A leucine on one helix of the UPF0178 protein SPO3827 lies within reach of several side chains from a nanobody's CDR3 loop. The site around it mixes nonpolar surface with charged residues, spread over helices and nearby loops.

The target sequence is: MTTLYVDADACPVRAEAERVATRHRLRMAVVSNGGLRPSQNPLVETVIVPDGPDVADQWIAERAGRGDVVITADIPLAAKCVEAGARVLRHNGEAFTPANIGQQLAMRDLMADLRAANPLGAGGGGKPFSKADRARFLDALEREIRAAQRDAQG

The starting nanobody is: QVQLVESGGGLVQAGGSLRLSCAASGFTREPALMNWFRRAPGKEREFVAAIIIINGALFYTDSVQGRFTISRDHAKNTVSLQMNSLRPEDTAVYYCAAIQLIQTRAEAYWGQGTRVTVSA

Predicted structure:
Amino acid sequence: MTTLYVDADACPVRAEAERVATRHRLRMAVVSNGGLRPSQNPLVETVIVPDGPDVADQWIAERAGRGDVVITADIPLAAKCVEAGARVLRHNGEAFTPANIGQQLAMRDLMADLRAANPLGAGGGGKPFSKADRARFLDALEREIRAAQRDAQG
Amino acid sequence: QVQLVESGGGLVQAGGSLRLSCAASGFTREPALMNWFRRAPGKEREFVAAIIIINGALFYTDSVQGRFTISRDHAKNTVSLQMNSLRPEDTAVYYCAAIQLIQTRAEAYWGQGTRVTVSA
Repeated sequence: MTTLYVDADACPVRAEAERVATRHRLRMAVVSNGGLRPSQNPLVETVIVPDGPDVADQWIAERAGRGDVVITADIPLAAKCVEAGARVLRHNGEAFTPANIGQQLAMRDLMADLRAANPLGAGGGGKPFSKADRARFLDALEREIRAAQRDAQG
Repeated sequence: QVQLVESGGGLVQAGGSLRLSCAASGFTREPALMNWFRRAPGKEREFVAAIIIINGALFYTDSVQGRFTISRDHAKNTVSLQMNSLRPEDTAVYYCAAIQLIQTRAEAYWGQGTRVTVSA
């Protein structure tokens, strides 16, 4: 049975993910170290984990596998979930796959080097989550859920 | 020190075959994934094939599906790419990459590449 895992650090898409999970009648686990109110939706479980480095990530990595979908922007978590056979989607609608993890890591390292070389740009942070980003994410999530359901039947 | 060394490149006529090898050394733990990428003149590096080491799952870009086979030799700690039915558009420098997962970190290592030229 397909489960949708949401990394709380990617919260801009939680409401969108919940709507899609509900439409597909999927269970959804939202993992956080605190600060989230439980959903009244019986398909959604809010999982509170202890404070600590990477505790939420480890919780997801230990459970997500073939037939599941994980929503995260954290590349190490994405890589672990991909290795376990899960489908992984970033909140901007881009999937993490065995084909792109290496390039994603190379880009991360390049951006870290650029930050070190130009500290004036180091604090830029990401762009705000837009309506177009939300639409792209919803379309991608529909595709990944259908693919994960096929993986679960194989 | 981690090293990836590709070999087996060369000049081949269209329709021919080549076998590339990637020798991995210096890893304290087995990589999670091994990949082949290629870069054609004037183009960006593109994915060719991947293998997930723990379970052997294989992935290919569409343009090489059915023609290329990635495989692993456990005893020699090498990953190979058998390239059959080669076409001029397969001409590129081919790179081996390894993705290592250690605790909460993921790191990519890249080889220097081996050149494949496919003549018409």

Every structure and outcome described here comes from a model's prediction, and none from an experiment. Residues are numbered sequentially along each chain, without an antibody numbering scheme. Each round mutates the incumbent, the best design so far, and is judged against it.

## Round 1: I99L

What happens when I99L swaps a CDR3 isoleucine for its isomer? The mutation is predicted to weaken binding. The binder's Ile99 rests against the target's helical Ile101, Gly102 and Leu105, whereas the leucine variant cannot be placed reliably. With size unchanged, the position of the branch may be what matters.

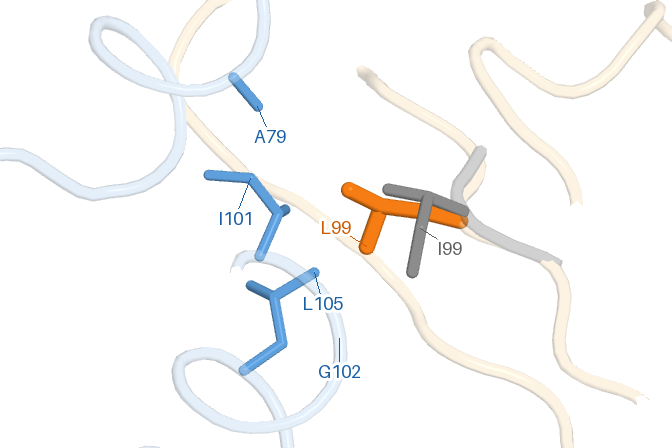
I99L is overlaid on the incumbent's pose, with the old side chain gray, the new one orange, and target residues including Ile101, Gly102 and Leu105 blue. The close-ups each come from a single predicted structure, whose polar contacts are dashed; the description keeps to bonds found in a majority of the models.

## Round 2: F59M

How does F59M, in CDR2, fare? It is expected to reduce affinity. The binder's Phe59 lies against Pro98 in a target loop, and with methionine the pose is uncertain. Aromatic faces pair well with proline rings, a fit that a flexible chain may not reproduce.

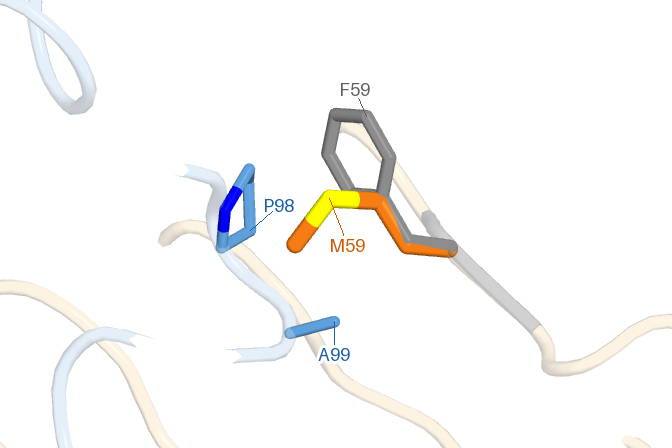
F59M is overlaid on the incumbent's pose beside target Pro98 and Ala99.

## Round 3: I99T+R105I

What does I99T+R105I do to CDR3? The pair is predicted to be damaging, and no dependable pose emerges. Threonine would bring a hydroxyl to the nonpolar patch around target Ile101 and Leu105, while the binder's original Arg105 only grazes target Pro76. Either mutation could be responsible.

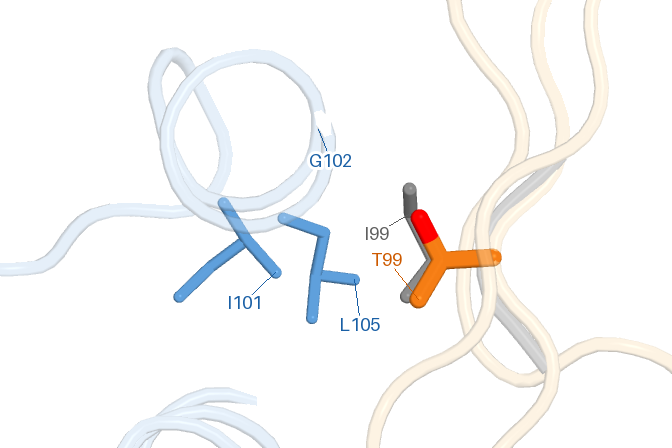
I99T is superimposed on the incumbent's pose near target Ile101, Gly102 and Leu105.

## Round 4: T104G

What if T104G removes a CDR3 side chain? By the model, this variant is less likely to bind. The binder's Thr104 touches and hydrogen-bonds to Asp54 in a target loop. Glycine has no hydroxyl and loosens the backbone, both plausible costs, although its own contacts are unresolved.

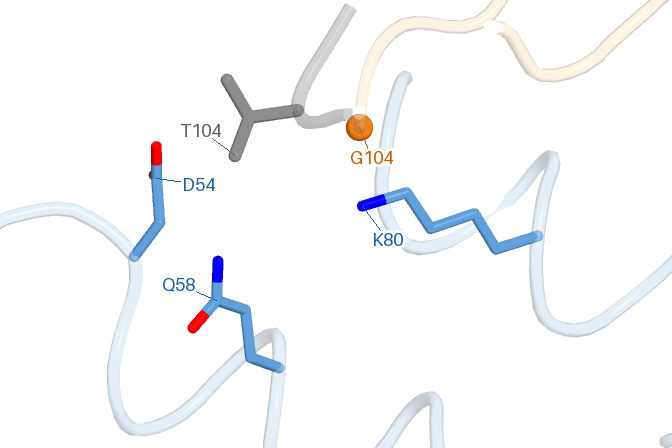
T104G is shown with target Asp54, Gln58 and Lys80.

## Round 5: F59H+A108P

How does F59H+A108P, spanning CDR2 and CDR3, compare? Weaker binding is predicted. In the incumbent, Phe59 meets target Pro98 and Ala108 meets target Leu105, but the variant has no trustworthy placement. Histidine's polarity, proline's backbone constraint or both may be at fault.

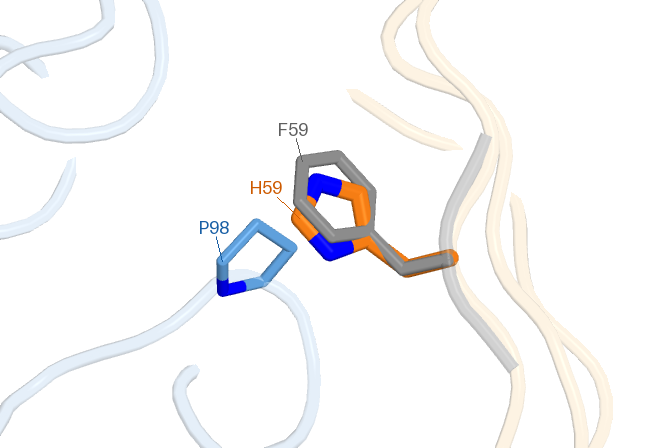
F59H is laid onto the incumbent's pose next to target Pro98.

## Round 6: A32Y+T104K

What follows when A32Y+T104K enlarges side chains in CDR1 and CDR3? Affinity is expected to fall. The binder's Ala32 sits against target Glu83, and its Thr104 bonds to target Asp54. Lysine might seem a natural partner for aspartate, but the model settles on no arrangement, and either larger residue may lack room.

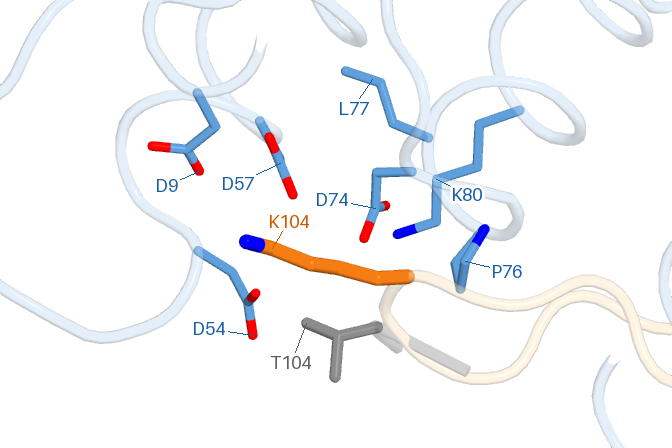
T104K is overlaid on the incumbent's pose among target residues including Asp54, Asp57, Asp74 and Lys80.

## Round 7: L101R+A106L

Where does L101R+A106L, within CDR3, leave the design? It is predicted to weaken binding. The binder's Leu101 lies along target Ala79, Lys80 and Glu83. Its Ala106 nestles against target Pro76 and Leu105, with a backbone hydrogen bond to target Arg108. The new contacts are uncertain, but arginine could disturb nonpolar packing and leucine could crowd the alanine's space.

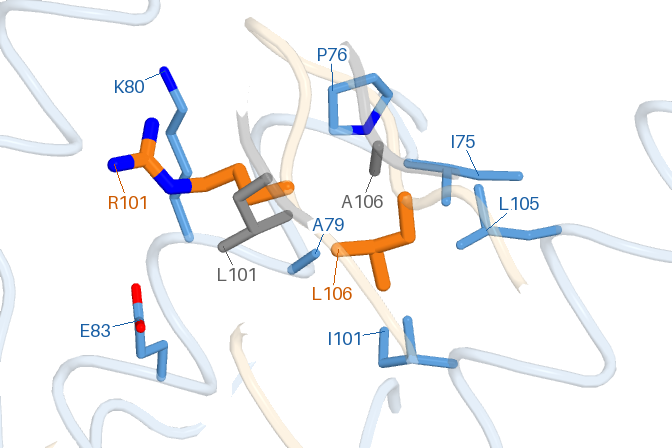
L101R+A106L is superimposed on the incumbent's pose near target Pro76, Ala79, Lys80, Glu83 and Leu105.

## Round 8: A106H

What does A106H do by itself? The model predicts that it is damaging and cannot place the variant with confidence. This single mutation suggests that the space beside target Pro76 and Leu105 suits a methyl group better than a bulky polar ring.

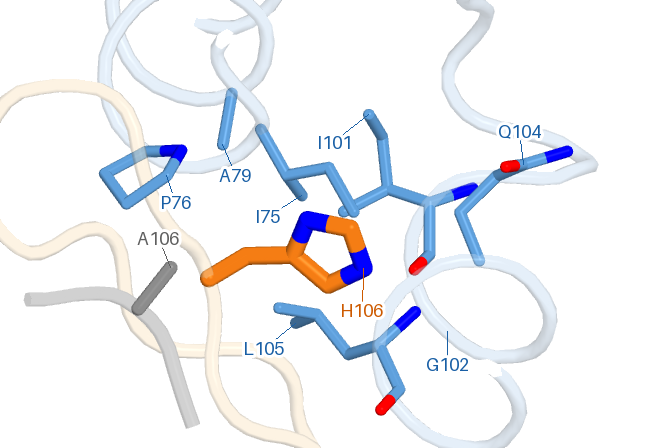
A106H is laid onto the incumbent's pose near target Ile75, Pro76 and Leu105.

## Round 9: A32N+Q100A

How does the binder respond to A32N+Q100A? It becomes less likely to bind, by the model, so the starting design remains the incumbent. Its Ala32 touches target Glu83, while Gln100 in CDR3 has no lasting target contact. With no reliable pose for the variant, the contacts leave the cause open.

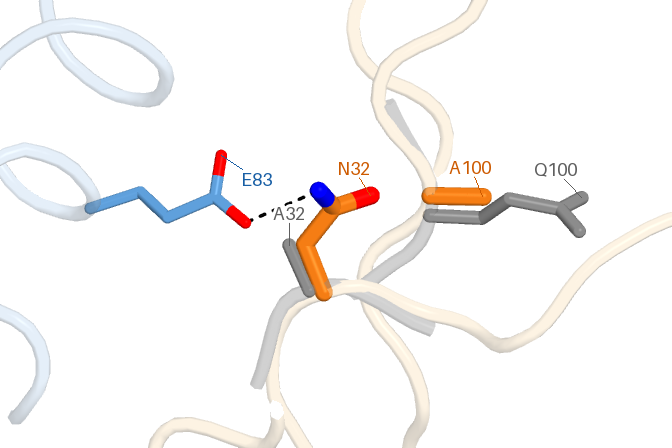
A32N+Q100A is shown with target Glu83.

## Round 10: L33M+T104S

What comes of L33M+T104S, in CDR1 and CDR3? The pair is predicted to strengthen binding greatly, and the variant becomes the incumbent. Where the binder's Leu33 touches target Pro98, Met33 instead reaches the helical Ala79, Val82 and Glu83, and Ile52 in CDR2 picks up contact with Pro98. Ser104 preserves threonine's packing and hydrogen bond with target Asp54.

Methionine's flexible, unbranched chain may fit the helix better, while serine keeps the hydroxyl that glycine and lysine lack. Since the mutations arrive together, neither can take sole credit.

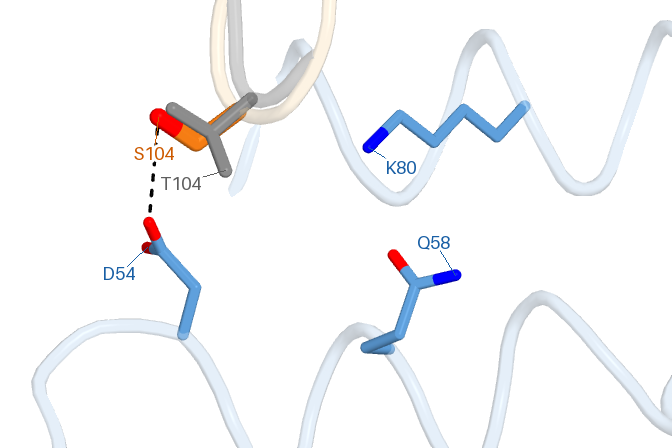
T104S is shown beside target Asp54, Gln58 and Lys80.

## Round 11: A108E

What if A108E adds a charge to CDR3? It is expected to reduce affinity sharply. The binder's Ala108 leans on target Leu105, and the glutamate variant finds no convincing pose. A carboxylate is probably costly to hold against this hydrophobic surface.

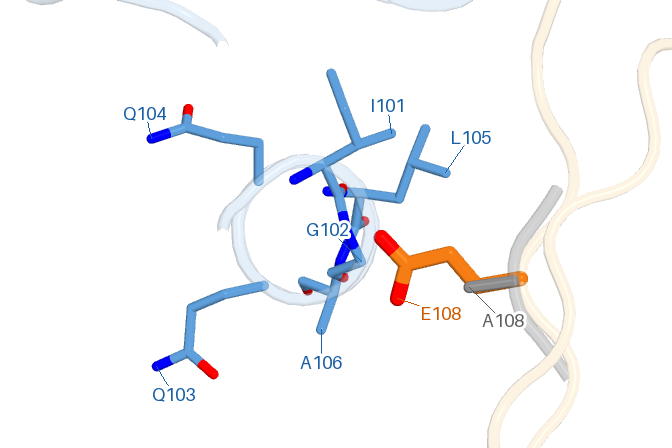
A108E is overlaid on the incumbent's pose along target residues Ile101 to Ala106.

## Round 12: A108I

And what if A108I puts a branched hydrocarbon there? This is expected to enhance affinity, and it is carried forward with L33M+T104S. Ile108 keeps the contact with target Leu105 and extends to Gly102, which the binder's framework Phe37 now also touches. Glycine leaves a helix surface open, and isoleucine plausibly covers it better than alanine.

The gain comes despite losses elsewhere: the binder's Met33 leaves target Ala79 and Val82, and its Asn35 gives up a hydrogen bond to the backbone of target Pro98.

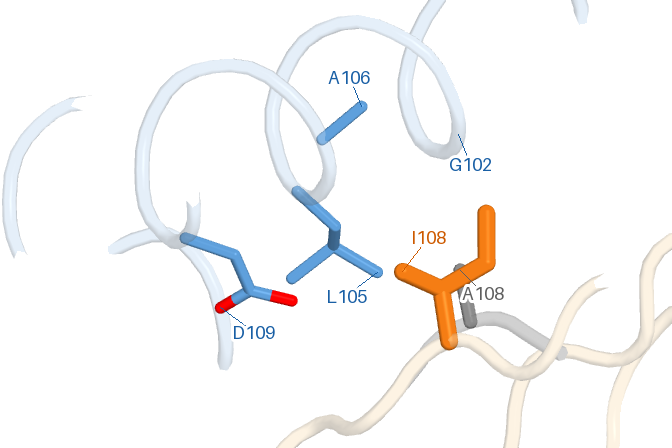
A108I is shown with target Gly102, Leu105, Ala106 and Asp109.

## Round 13: R105F

How does R105F, in CDR3, turn out? It is predicted to be severely damaging, leaving the pose undetermined. The binder's Arg105 only brushes target Pro76, so direct contacts do not explain the size of the effect.

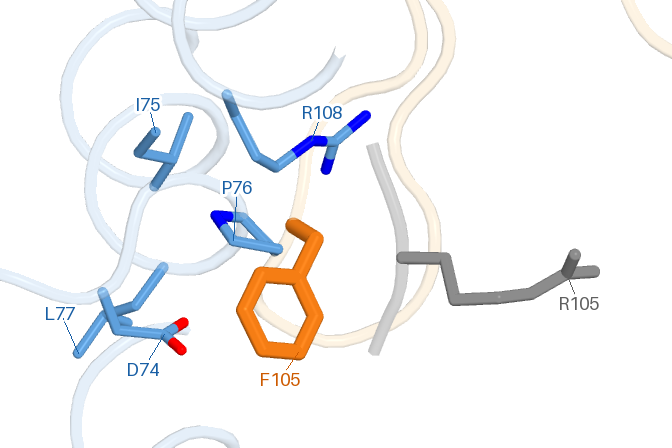
R105F is laid onto the incumbent's pose near target Asp74, Pro76 and Arg108.

## Round 14: Q103D+A106F

What is the effect of Q103D+A106F on the same loop? The variant is far less likely to bind, by the model. The incumbent's Gln103 and Ala106 make backbone hydrogen bonds with target Lys80 and Arg108, respectively, and their replacements cannot be located reliably. Crowding at binder position 106 would fit the leucine and histidine results, though aspartate may contribute.

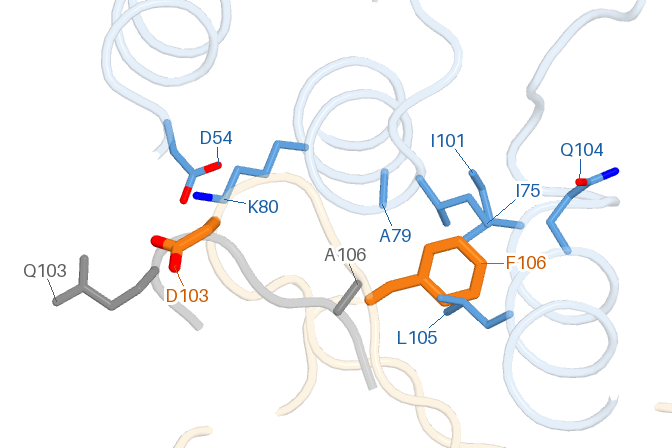
Q103D+A106F is superimposed on the incumbent's pose near target Asp54, Ile75, Lys80 and Leu105.

## Round 15: A32P+I99A

How does A32P+I99A measure up? Binding is predicted to weaken greatly, with no clear pose. The incumbent's Ala32 meets target Glu83, and its Ile99 meets target Ile101 and Leu105. Alanine may leave a gap at that helix, while proline could reshape CDR1.

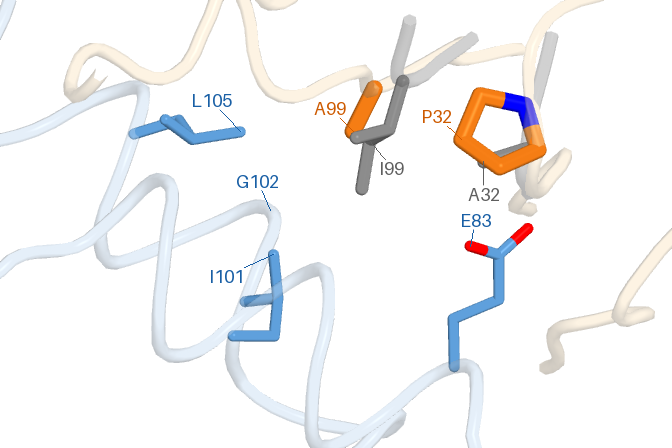
A32P+I99A is overlaid on the incumbent's pose with target Glu83, Ile101, Gly102 and Leu105.

## Round 16: I99V+I108L

What happens when I99V+I108L trades these CDR3 isoleucines for close relatives? A large drop in affinity is expected, and the incumbent stands. Val99 still reaches target Ile101 and Leu105, while Leu108 retains target Gly102 and Leu105 and adds Ala106. However, the binder's Met33 loses target Glu83, and its Glu107 loses a salt bridge to target Arg108. Small changes in shape may shift the wider interface even when local contacts survive.

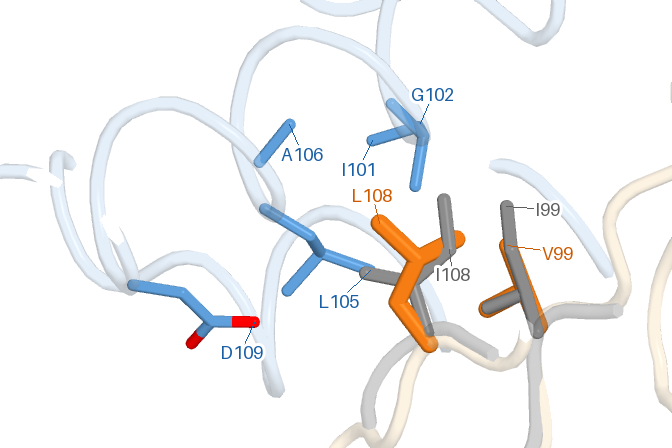
I99V+I108L is shown with target Ile101, Gly102, Leu105, Ala106 and Asp109.

## What the predictions favor

The best design carries L33M+T104S+A108I. Its interface is modelled with confidence, and it is predicted to bind far better than the start.

Its sequence is: QVQLVESGGGLVQAGGSLRLSCAASGFTREPAMMNWFRRAPGKEREFVAAIIIINGALFYTDSVQGRFTISRDHAKNTVSLQMNSLRPEDTAVYYCAAIQLIQSRAEIYWGQGTRVTVSA

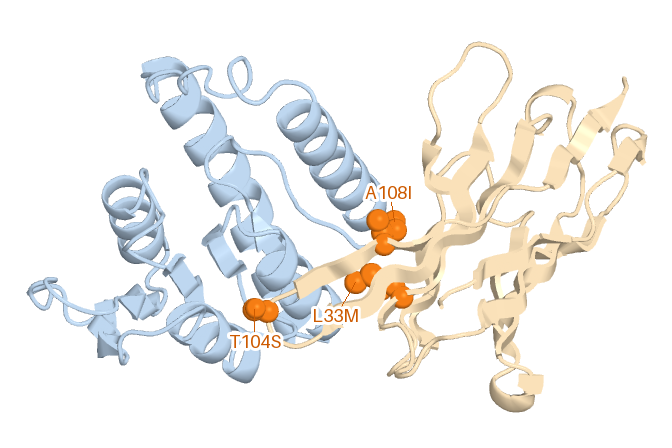
The final complex shows the target in pale blue and the binder in pale orange, with the side chains of L33M+T104S+A108I as orange spheres.

The predictions favor closely fitted nonpolar side chains around target Ile101, Gly102 and Leu105: isoleucine at binder positions 99 and 108, and a small alanine at 106. Near target Glu83, the favored binder has Ala32, Ile52 and Leu101, along with a flexible Met33. That methionine is supported only in combination with Ser104, which offers a small hydroxyl side chain to target Asp54.

The favored design also keeps aromatic Phe59 against target Pro98, the backbone hydrogen bonds to target Lys80 and Arg108, and the salt bridge from its Glu107. The predictions argue against glutamate at binder position 108, bulk at 106, glycine at 104, and replacing Ile99 even with its isomer. They also favor keeping the binder's Arg105, however little it seems to touch the target.